Mutating a minibinder against excinuclease ABC subunit A from Ideonella

Target sequence: MKSTKHSLIAVALMALSVAAAAKNVPTYVPWDSVVSDLKQEGTLQGIELRFGSASAQGLTIKSSTTLQHKEIPFPEPTRQAPSDEALCQKALKQVLIRAVEQARREGANAVVGVVSQVAQHRLDSPANAQCRSGLSGAVAGVSIQFAVLP

Starting binder: GEEEEEEEKEEEVEEVKKEMEKEAEKRLKELLEIKKEKEEGEITEEEAEEKIFKVMKRIILSFDKKIDEFEGEFLEELFDFMDKLLYLILIAIA

The predicted pose of the binder on its target:
Amino acid sequence: MKSTKHSLIAVALMALSVAAAAKNVPTYVPWDSVVSDLKQEGTLQGIELRFGSASAQGLTIKSSTTLQHKEIPFPEPTRQAPSDEALCQKALKQVLIRAVEQARREGANAVVGVVSQVAQHRLDSPANAQCRSGLSGAVAGVSIQFAVLP
Amino acid sequence: GEEEEEEEKEEEVEEVKKEMEKEAEKRLKELLEIKKEKEEGEITEEEAEEKIFKVMKRIILSFDKKIDEFEGEFLEELFDFMDKLLYLILIAIA
Repeated sequence: MKSTKHSLIAVALMALSVAAAAKNVPTYVPWDSVVSDLKQEGTLQGIELRFGSASAQGLTIKSSTTLQHKEIPFPEPTRQAPSDEALCQKALKQVLIRAVEQARREGANAVVGVVSQVAQHRLDSPANAQCRSGLSGAVAGVSIQFAVLP
Repeated sequence: GEEEEEEEKEEEVEEVKKEMEKEAEKRLKELLEIKKEKEEGEITEEEAEEKIFKVMKRIILSFDKKIDEFEGEFLEELFDFMDKLLYLILIAIA
């Protein structure tokens, strides 16, 4: 054990190691898995979602924005936390709920060009979303455009 | 202008980091006392686990609330910092 001196050295080495090992990793979830829940709940009433930047081509765009949401592990303790994928799916669901709500406020009937965007981490995929995951949970983010489809 | 707003946000981020560090230190002392009580036989293993769980939950909820108002790069920075602090606490009480 441990003189106080030895404990402080061990803590300093651990702090250095943790800085190098900080977890901020991509987690991928299919858009379809998120959308199916929203459809079952009726959340998408009259609002169409189109994923991937190409889905906005040729449309008249009312406005654009970014949205983010983080999910922390519930329930605790952390070793019983939901998987990164489960937290990511919950975070993406909340982000899309907020996107749909904003579409309605702006008089749009579609949210298009949906791409994953958390700070500099971007995934432009019509099939999959990306979250950033760590010990404290997952962050989902999107860049979106609001449109009125014919 | 825009430069001044970014500097103000950077200062807010650093201030939140300081608040999180201060709370992490306070909670770590609390957790180490629980560990000591268990090692000295003052509480059972089950009692210690329950107490540690409650403190960890308080930490996570407190940090979540502190960073909730940030977006973009600032949120990601604080999320990473929160993650680092939680890892350090877990290592210290292992």

All structures and binding effects here are computed predictions, and none has been tested by experiment.

1. Q: How does D83N/Y87E, in the binder's third helix, compare with the start? A: It is a better predicted binder and becomes the running best. N83 keeps the hydrogen bonds D83 makes to the backbone of target L135 and S136, and adds another to S136, as suits an amide that can both donate and accept. Position 87 trades contact with target L135 for a salt bridge to target K23. Either mutation could account for the gain.

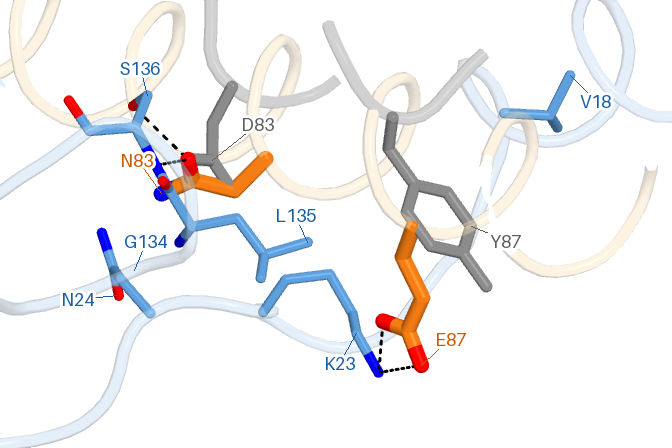
D83N/Y87E near target K23, G134, L135 and S136, with old side chains gray, new ones orange and target residues blue. Only one of the repeated predictions is pictured each time, with dashes for its possible hydrogen bonds; a bond that most other predictions lack is treated as absent in the text.

2. Q: What does E21Y/F79A do? A: It scores far below the running best and is dropped. The variant cannot be placed reliably on the target. Binder E21, in helix 1, lies against target M14, whereas F79, in helix 3, nestles among target N24, K70, R132, S133 and S136 through V139. Removing that ring probably leaves a hollow in the interface, though E21Y may contribute.

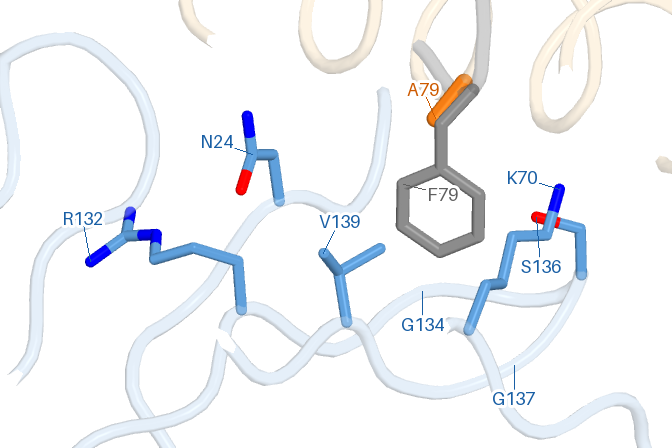
F79A with target N24, K70, R132, G137 and V139.

3. Q: How does F53V/D64N, in helix 2, fare? A: It is a poorer predicted binder and is set aside. Binder F53 rests against target F74 and R79, while the shorter valine only grazes target P75. Neutral N64 stays beside target K70 and I72 but gives up the salt bridge to K70. Binder D68 picks up a bridge to that lysine, apparently without making up for the losses.

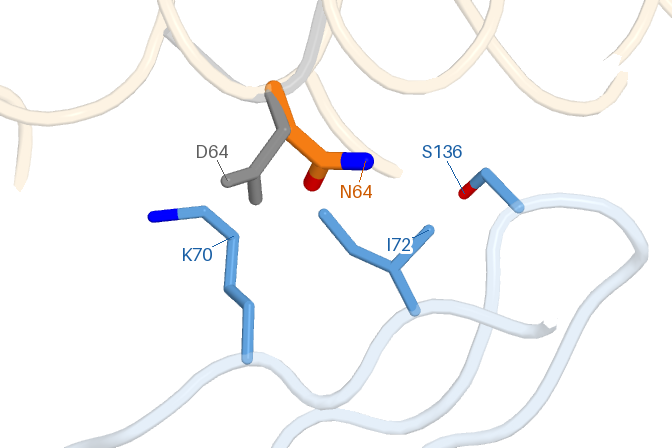
D64N with target K70, I72 and S136, the old binder laid onto the new pose.

4. Q: What follows from E71S/F79K? A: It falls far below the running best, with no dependable modelled complex, and is discarded. Binder E71, in the loop between helices 2 and 3, only brushes target Q68, so F79K is the likelier cause. It replaces a well-surrounded ring with a positive charge, which would probably sit badly near target K70 and R132.

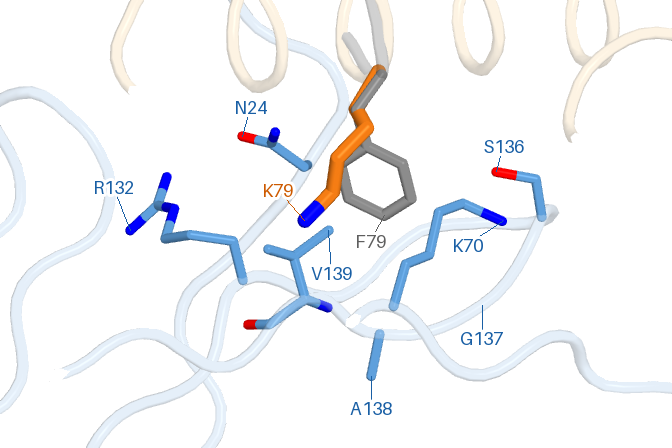
F79K near target K70, R132 and V139, the variant laid onto the earlier design's pose.

5. Q: Where does F53Q/L85M rank? A: It is about level with the running best and is not kept. Binder Q53 gives up the ring's contacts with target F74 and R79 and just reaches T78, while position 85, in helix 3, loses a faint contact with target L16. Binder E50's salt bridge to target R79 also goes. Neither that bridge nor F53 seems essential, which casts more suspicion on D64N in round 3.

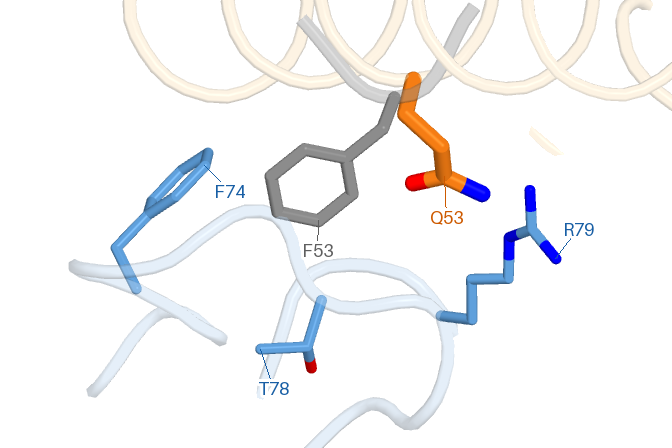
F53Q with target F74, T78 and R79.

6. Q: What is the effect of V16T/E21Q, in helix 1? A: The pair scores above the running best, and both mutations carry forward. Binder position 16 has no lasting contact with the target as either residue. Position 21 moves from resting on target M14 to hydrogen bonding with target S17. A neutral amide may suit this largely nonpolar stretch better than a charge does, although E21Q is not tested alone.

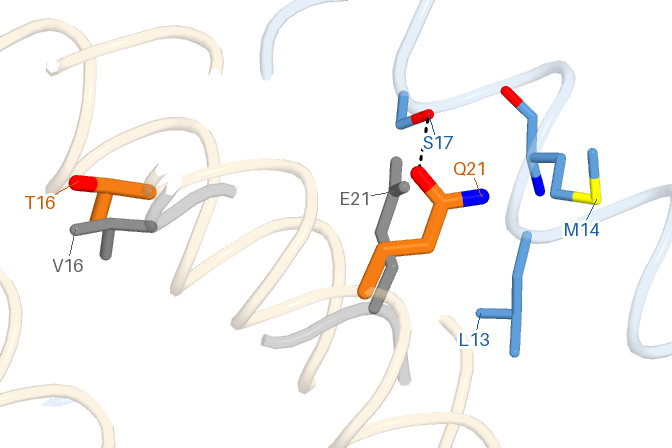
V16T/E21Q with target L13, M14 and S17.

7. Q: How does Q21L/E73D compare? A: This is a poorer predicted binder, so the running best stands. Leucine cannot hydrogen bond to target S17 and finds no stable contact instead. Binder position 73, in helix 3, skims target A119 and Q120 with either acid, though binder E76 loses its hydrogen bond to target H121. The result fits a useful role for Q21 without isolating it.

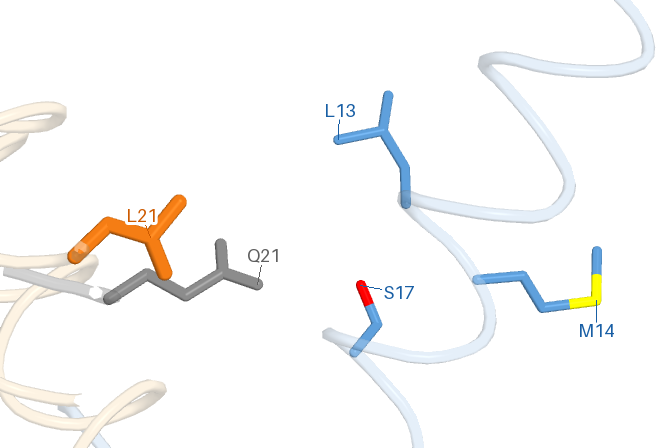
Q21L with target L13, M14 and S17.

8. Q: What comes of K57R/E71R? A: Predicted binding is essentially unchanged, and neither mutation is retained. In helix 2, binder K57 leans on target F74. Arginine, with more hydrogen bond donors, also engages the backbone of target F74, P75 and E76 and reaches P77. Binder R71 touches target Q68 as glutamate does. The pose shifts and binder D80 leaves target A22 and K23, which may offset the added bonds.

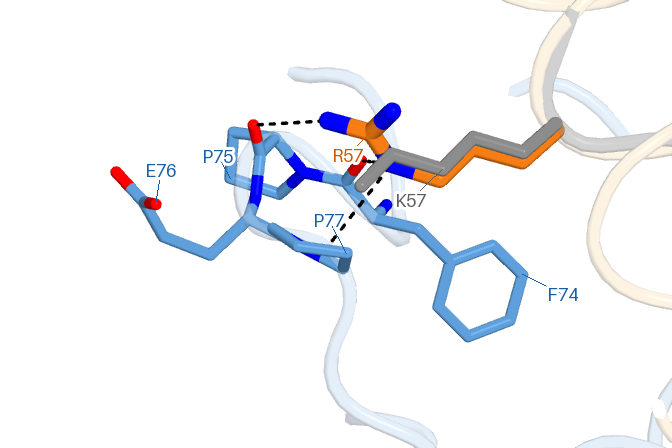
K57R with target F74, P75, E76 and P77, the old binder laid onto the new pose.

9. Q: What does K57L/A92V do? A: It is a much poorer predicted binder and is dropped. Binder L57 loses target F74 and only grazes P73, while position 92, near the end of helix 3, stays clear of the target. The binder's loop also loses contacts with target Q68 at F70 and E71. Position 57 may need the reach and polar tip of lysine or arginine, though an indirect effect of A92V remains possible.

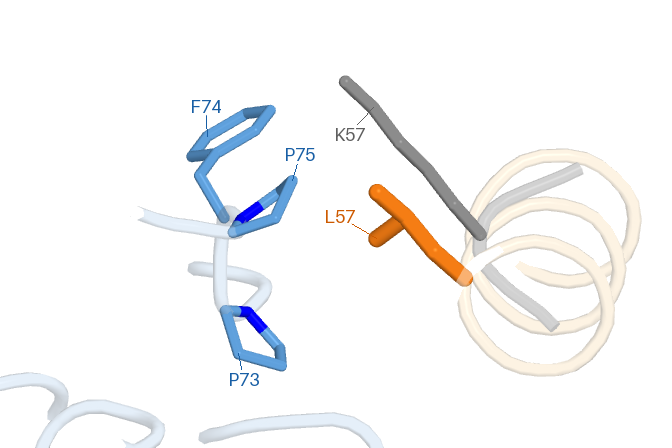
K57L with target P73, F74 and P75.

10. Q: How does L28G/F70M/E71A/L88V fare? A: It scores below the running best and is not carried forward. In the binder's loop, F70's backbone hydrogen bond to target Q68 and E71's contact with that residue both vanish. Binder V88, in helix 3, adds target A12 and L13 to its contact with L16. Position 28 touches the target only faintly either way, but glycine may weaken helix 1. The loosened loop is one plausible cause among several.

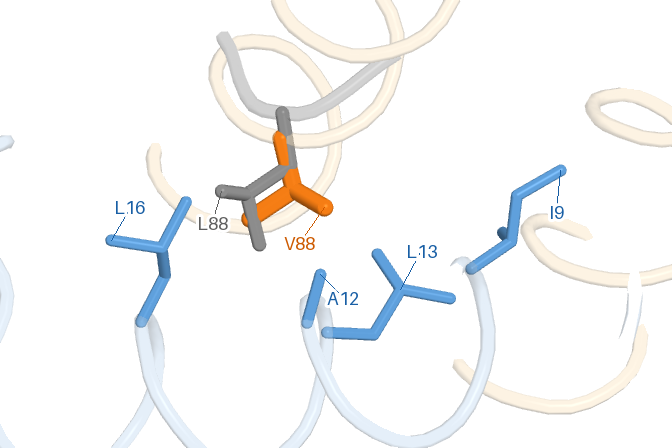
L88V with target I9, A12, L13 and L16.

11. Q: What happens with L61K/K84L? A: The variant is a better predicted binder and takes over as the running best. Binder position 61, in helix 2, lies against target I72 as either residue. In helix 3, L84 keeps the lysine's contact with target A22 and adds V18, which binder L88 now meets too. Leucine plausibly suits these nonpolar neighbors better, but the pair shares the credit.

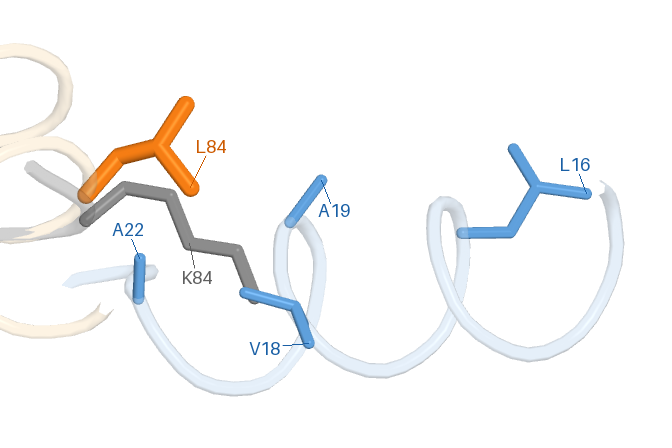
K84L with target L16, V18, A19 and A22.

12. Q: Where does K61E/F70L rank? A: It comes in below the running best and is set aside. Binder E61 only brushes target I72 and F74, whereas lysine's longer hydrocarbon stem rests on I72. With L70, the loop loses its backbone hydrogen bond and E71's contact to target Q68, as in round 10. The phenylalanine may hold the loop in shape, which would explain how replacing a side chain breaks a backbone bond.

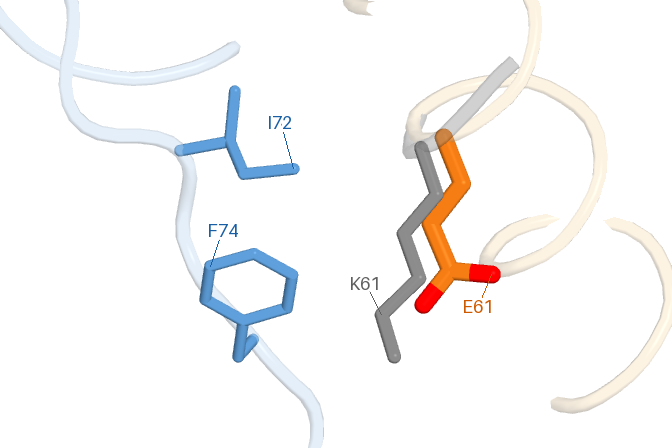
K61E with target I72 and F74.

13. Q: What is the effect of E49D/E50W/E71Q/F79M? A: It is a far poorer predicted binder and is discarded. In helix 2, the faint contact at position 49 moves from target R79 to P77, and W50 exchanges a salt bridge with R79 for contact with P77. Binder Q71 still meets target Q68. Binder M79 keeps target S133 and V139 but loses N24, K70, G134 and G137. A flexible hydrophobic chain probably cannot replace the broad ring, though the other mutations may contribute.

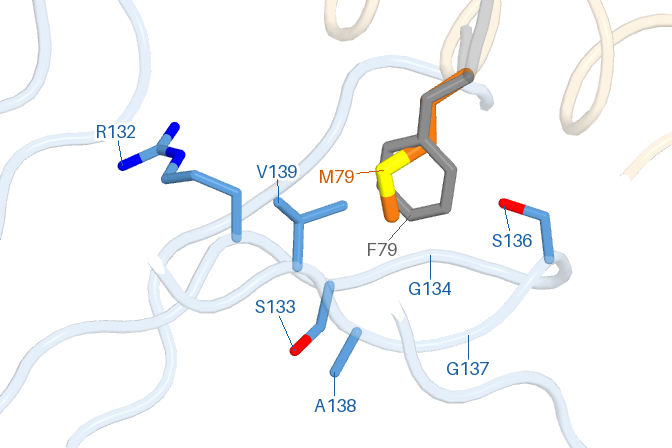
F79M with target S133, G134, G137 and V139.

14. Q: How does K57R/E76M compare? A: It roughly ties with the running best and is not adopted. Binder R57 adds target P77 to its contact with F74. In helix 3, M76 gives up glutamate's hydrogen bonds to target N24 and H121 and lies against N24, V118, A119, R132 and V139. The wider packing may just balance the polar losses, which include binder D80's bond to the target N24 backbone.

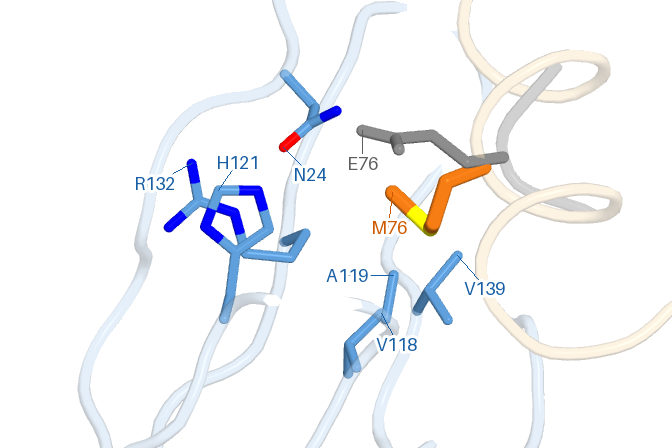
E76M with target N24, V118, A119, H121, R132 and V139.

15. Q: What follows from E50L/N83I? A: It scores far below the running best, yields no trustworthy pose and is dropped. Leucine cannot form binder E50's salt bridge to target R79, but that bridge disappears harmlessly in round 5. N83I is therefore the stronger suspect, since isoleucine's side chain cannot supply asparagine's hydrogen bonds to target L135 and S136.

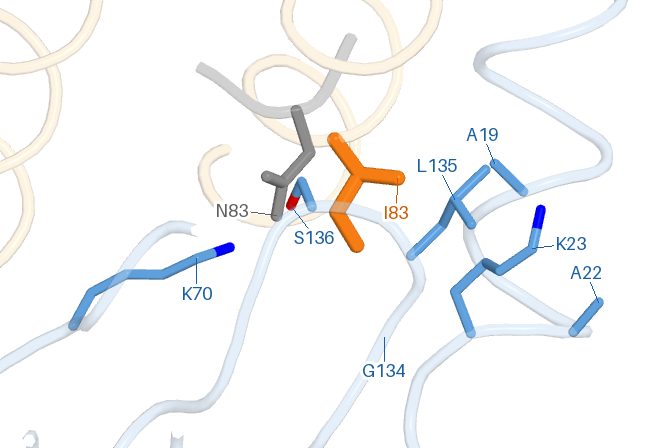
N83I with target K23, G134, L135 and S136.

16. Q: What does K57R/E76M/M82A/I91V do? A: It is a better predicted binder, and all four mutations enter the running best. Binder R57 hydrogen bonds to the backbone of target F74 and E76, and binder M76 lies against target V118, A119, R132 and V139. In helix 3, A82 nearly withdraws from target S136, and V91 loses a faint contact with target V18. These two mutations are the only difference from round 14, so one or both tip the balance. Smaller side chains may let the helix settle differently, as binder N83's new bond to the target K23 backbone suggests.

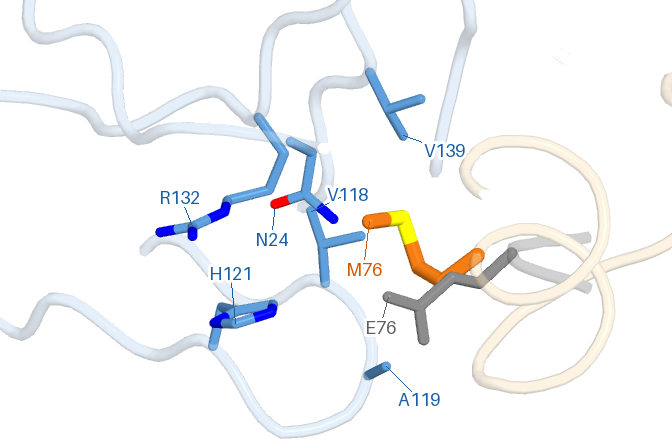
E76M with target V118, A119, R132 and V139.

17. Q: How does I67Y/L88V fare? A: Predicted binding stays about the same, and the running best is kept. In helix 2, binder Y67 lies more fully against target K70 than isoleucine does, with no evident benefit. Binder position 88 makes no persistent target contact in either model. Both positions seem to tolerate these substitutions.

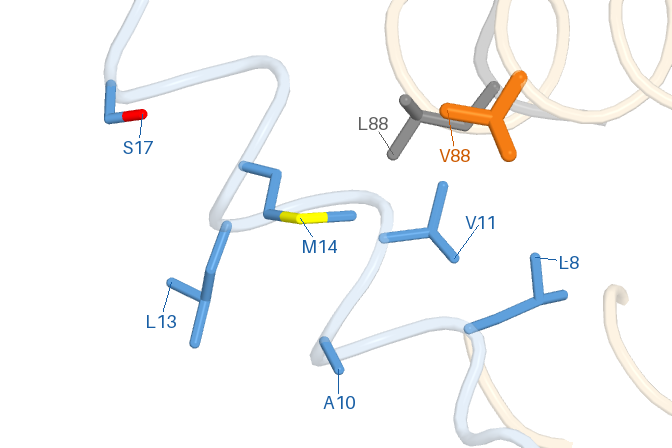
L88V with target V11, L13, M14 and S17.

The overall best is the round 16 design, which carries V16T/E21Q/K57R/L61K/E76M/M82A/D83N/K84L/Y87E/I91V. It is a far better predicted binder than the start, with a confidently modelled interface.

Final binder: GEEEEEEEKEEEVEETKKEMQKEAEKRLKELLEIKKEKEEGEITEEEAEEKIFKVMRRIIKSFDKKIDEFEGEFLMELFDFANLLLELILVAIA

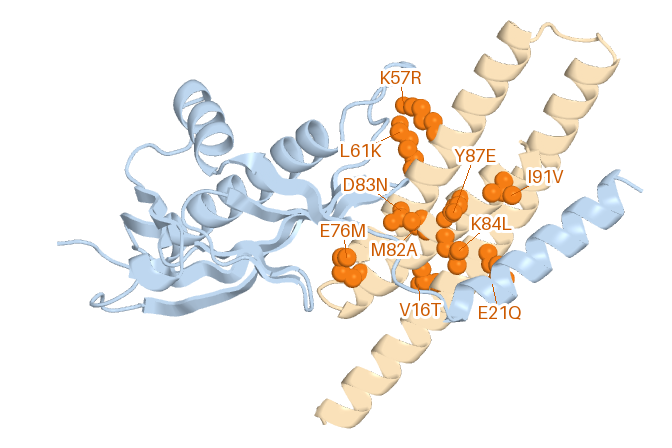
The final complex, with the target pale blue, the binder pale orange and side chains that differ from the start as orange spheres.

The predictions favor a binder whose third helix sets an aromatic ring, F79, among target N24, K70, R132, S133, G137 and V139. One turn along, they favor a small hydrogen bonding side chain, N83, facing the target backbone at L135 and S136, followed by nonpolar L84 and an acid, E87, paired with target K23. Binder position 76 accepts glutamate or methionine, and the best design combines methionine with smaller residues at 82 and 91.

In helix 2, the models favor a long basic residue at 57 and hydrophobic I60 against the target loop around F74, with acidic D64 beside target K70. They also favor F70 in the binder's loop, whose backbone bonds to target Q68, and glutamine at binder position 21.

The mutations to avoid are those found in the largest predicted losses: alanine, lysine or methionine at binder position 79, isoleucine at 83 and leucine at 57. Each comes with other mutations, so its individual cost is inferred.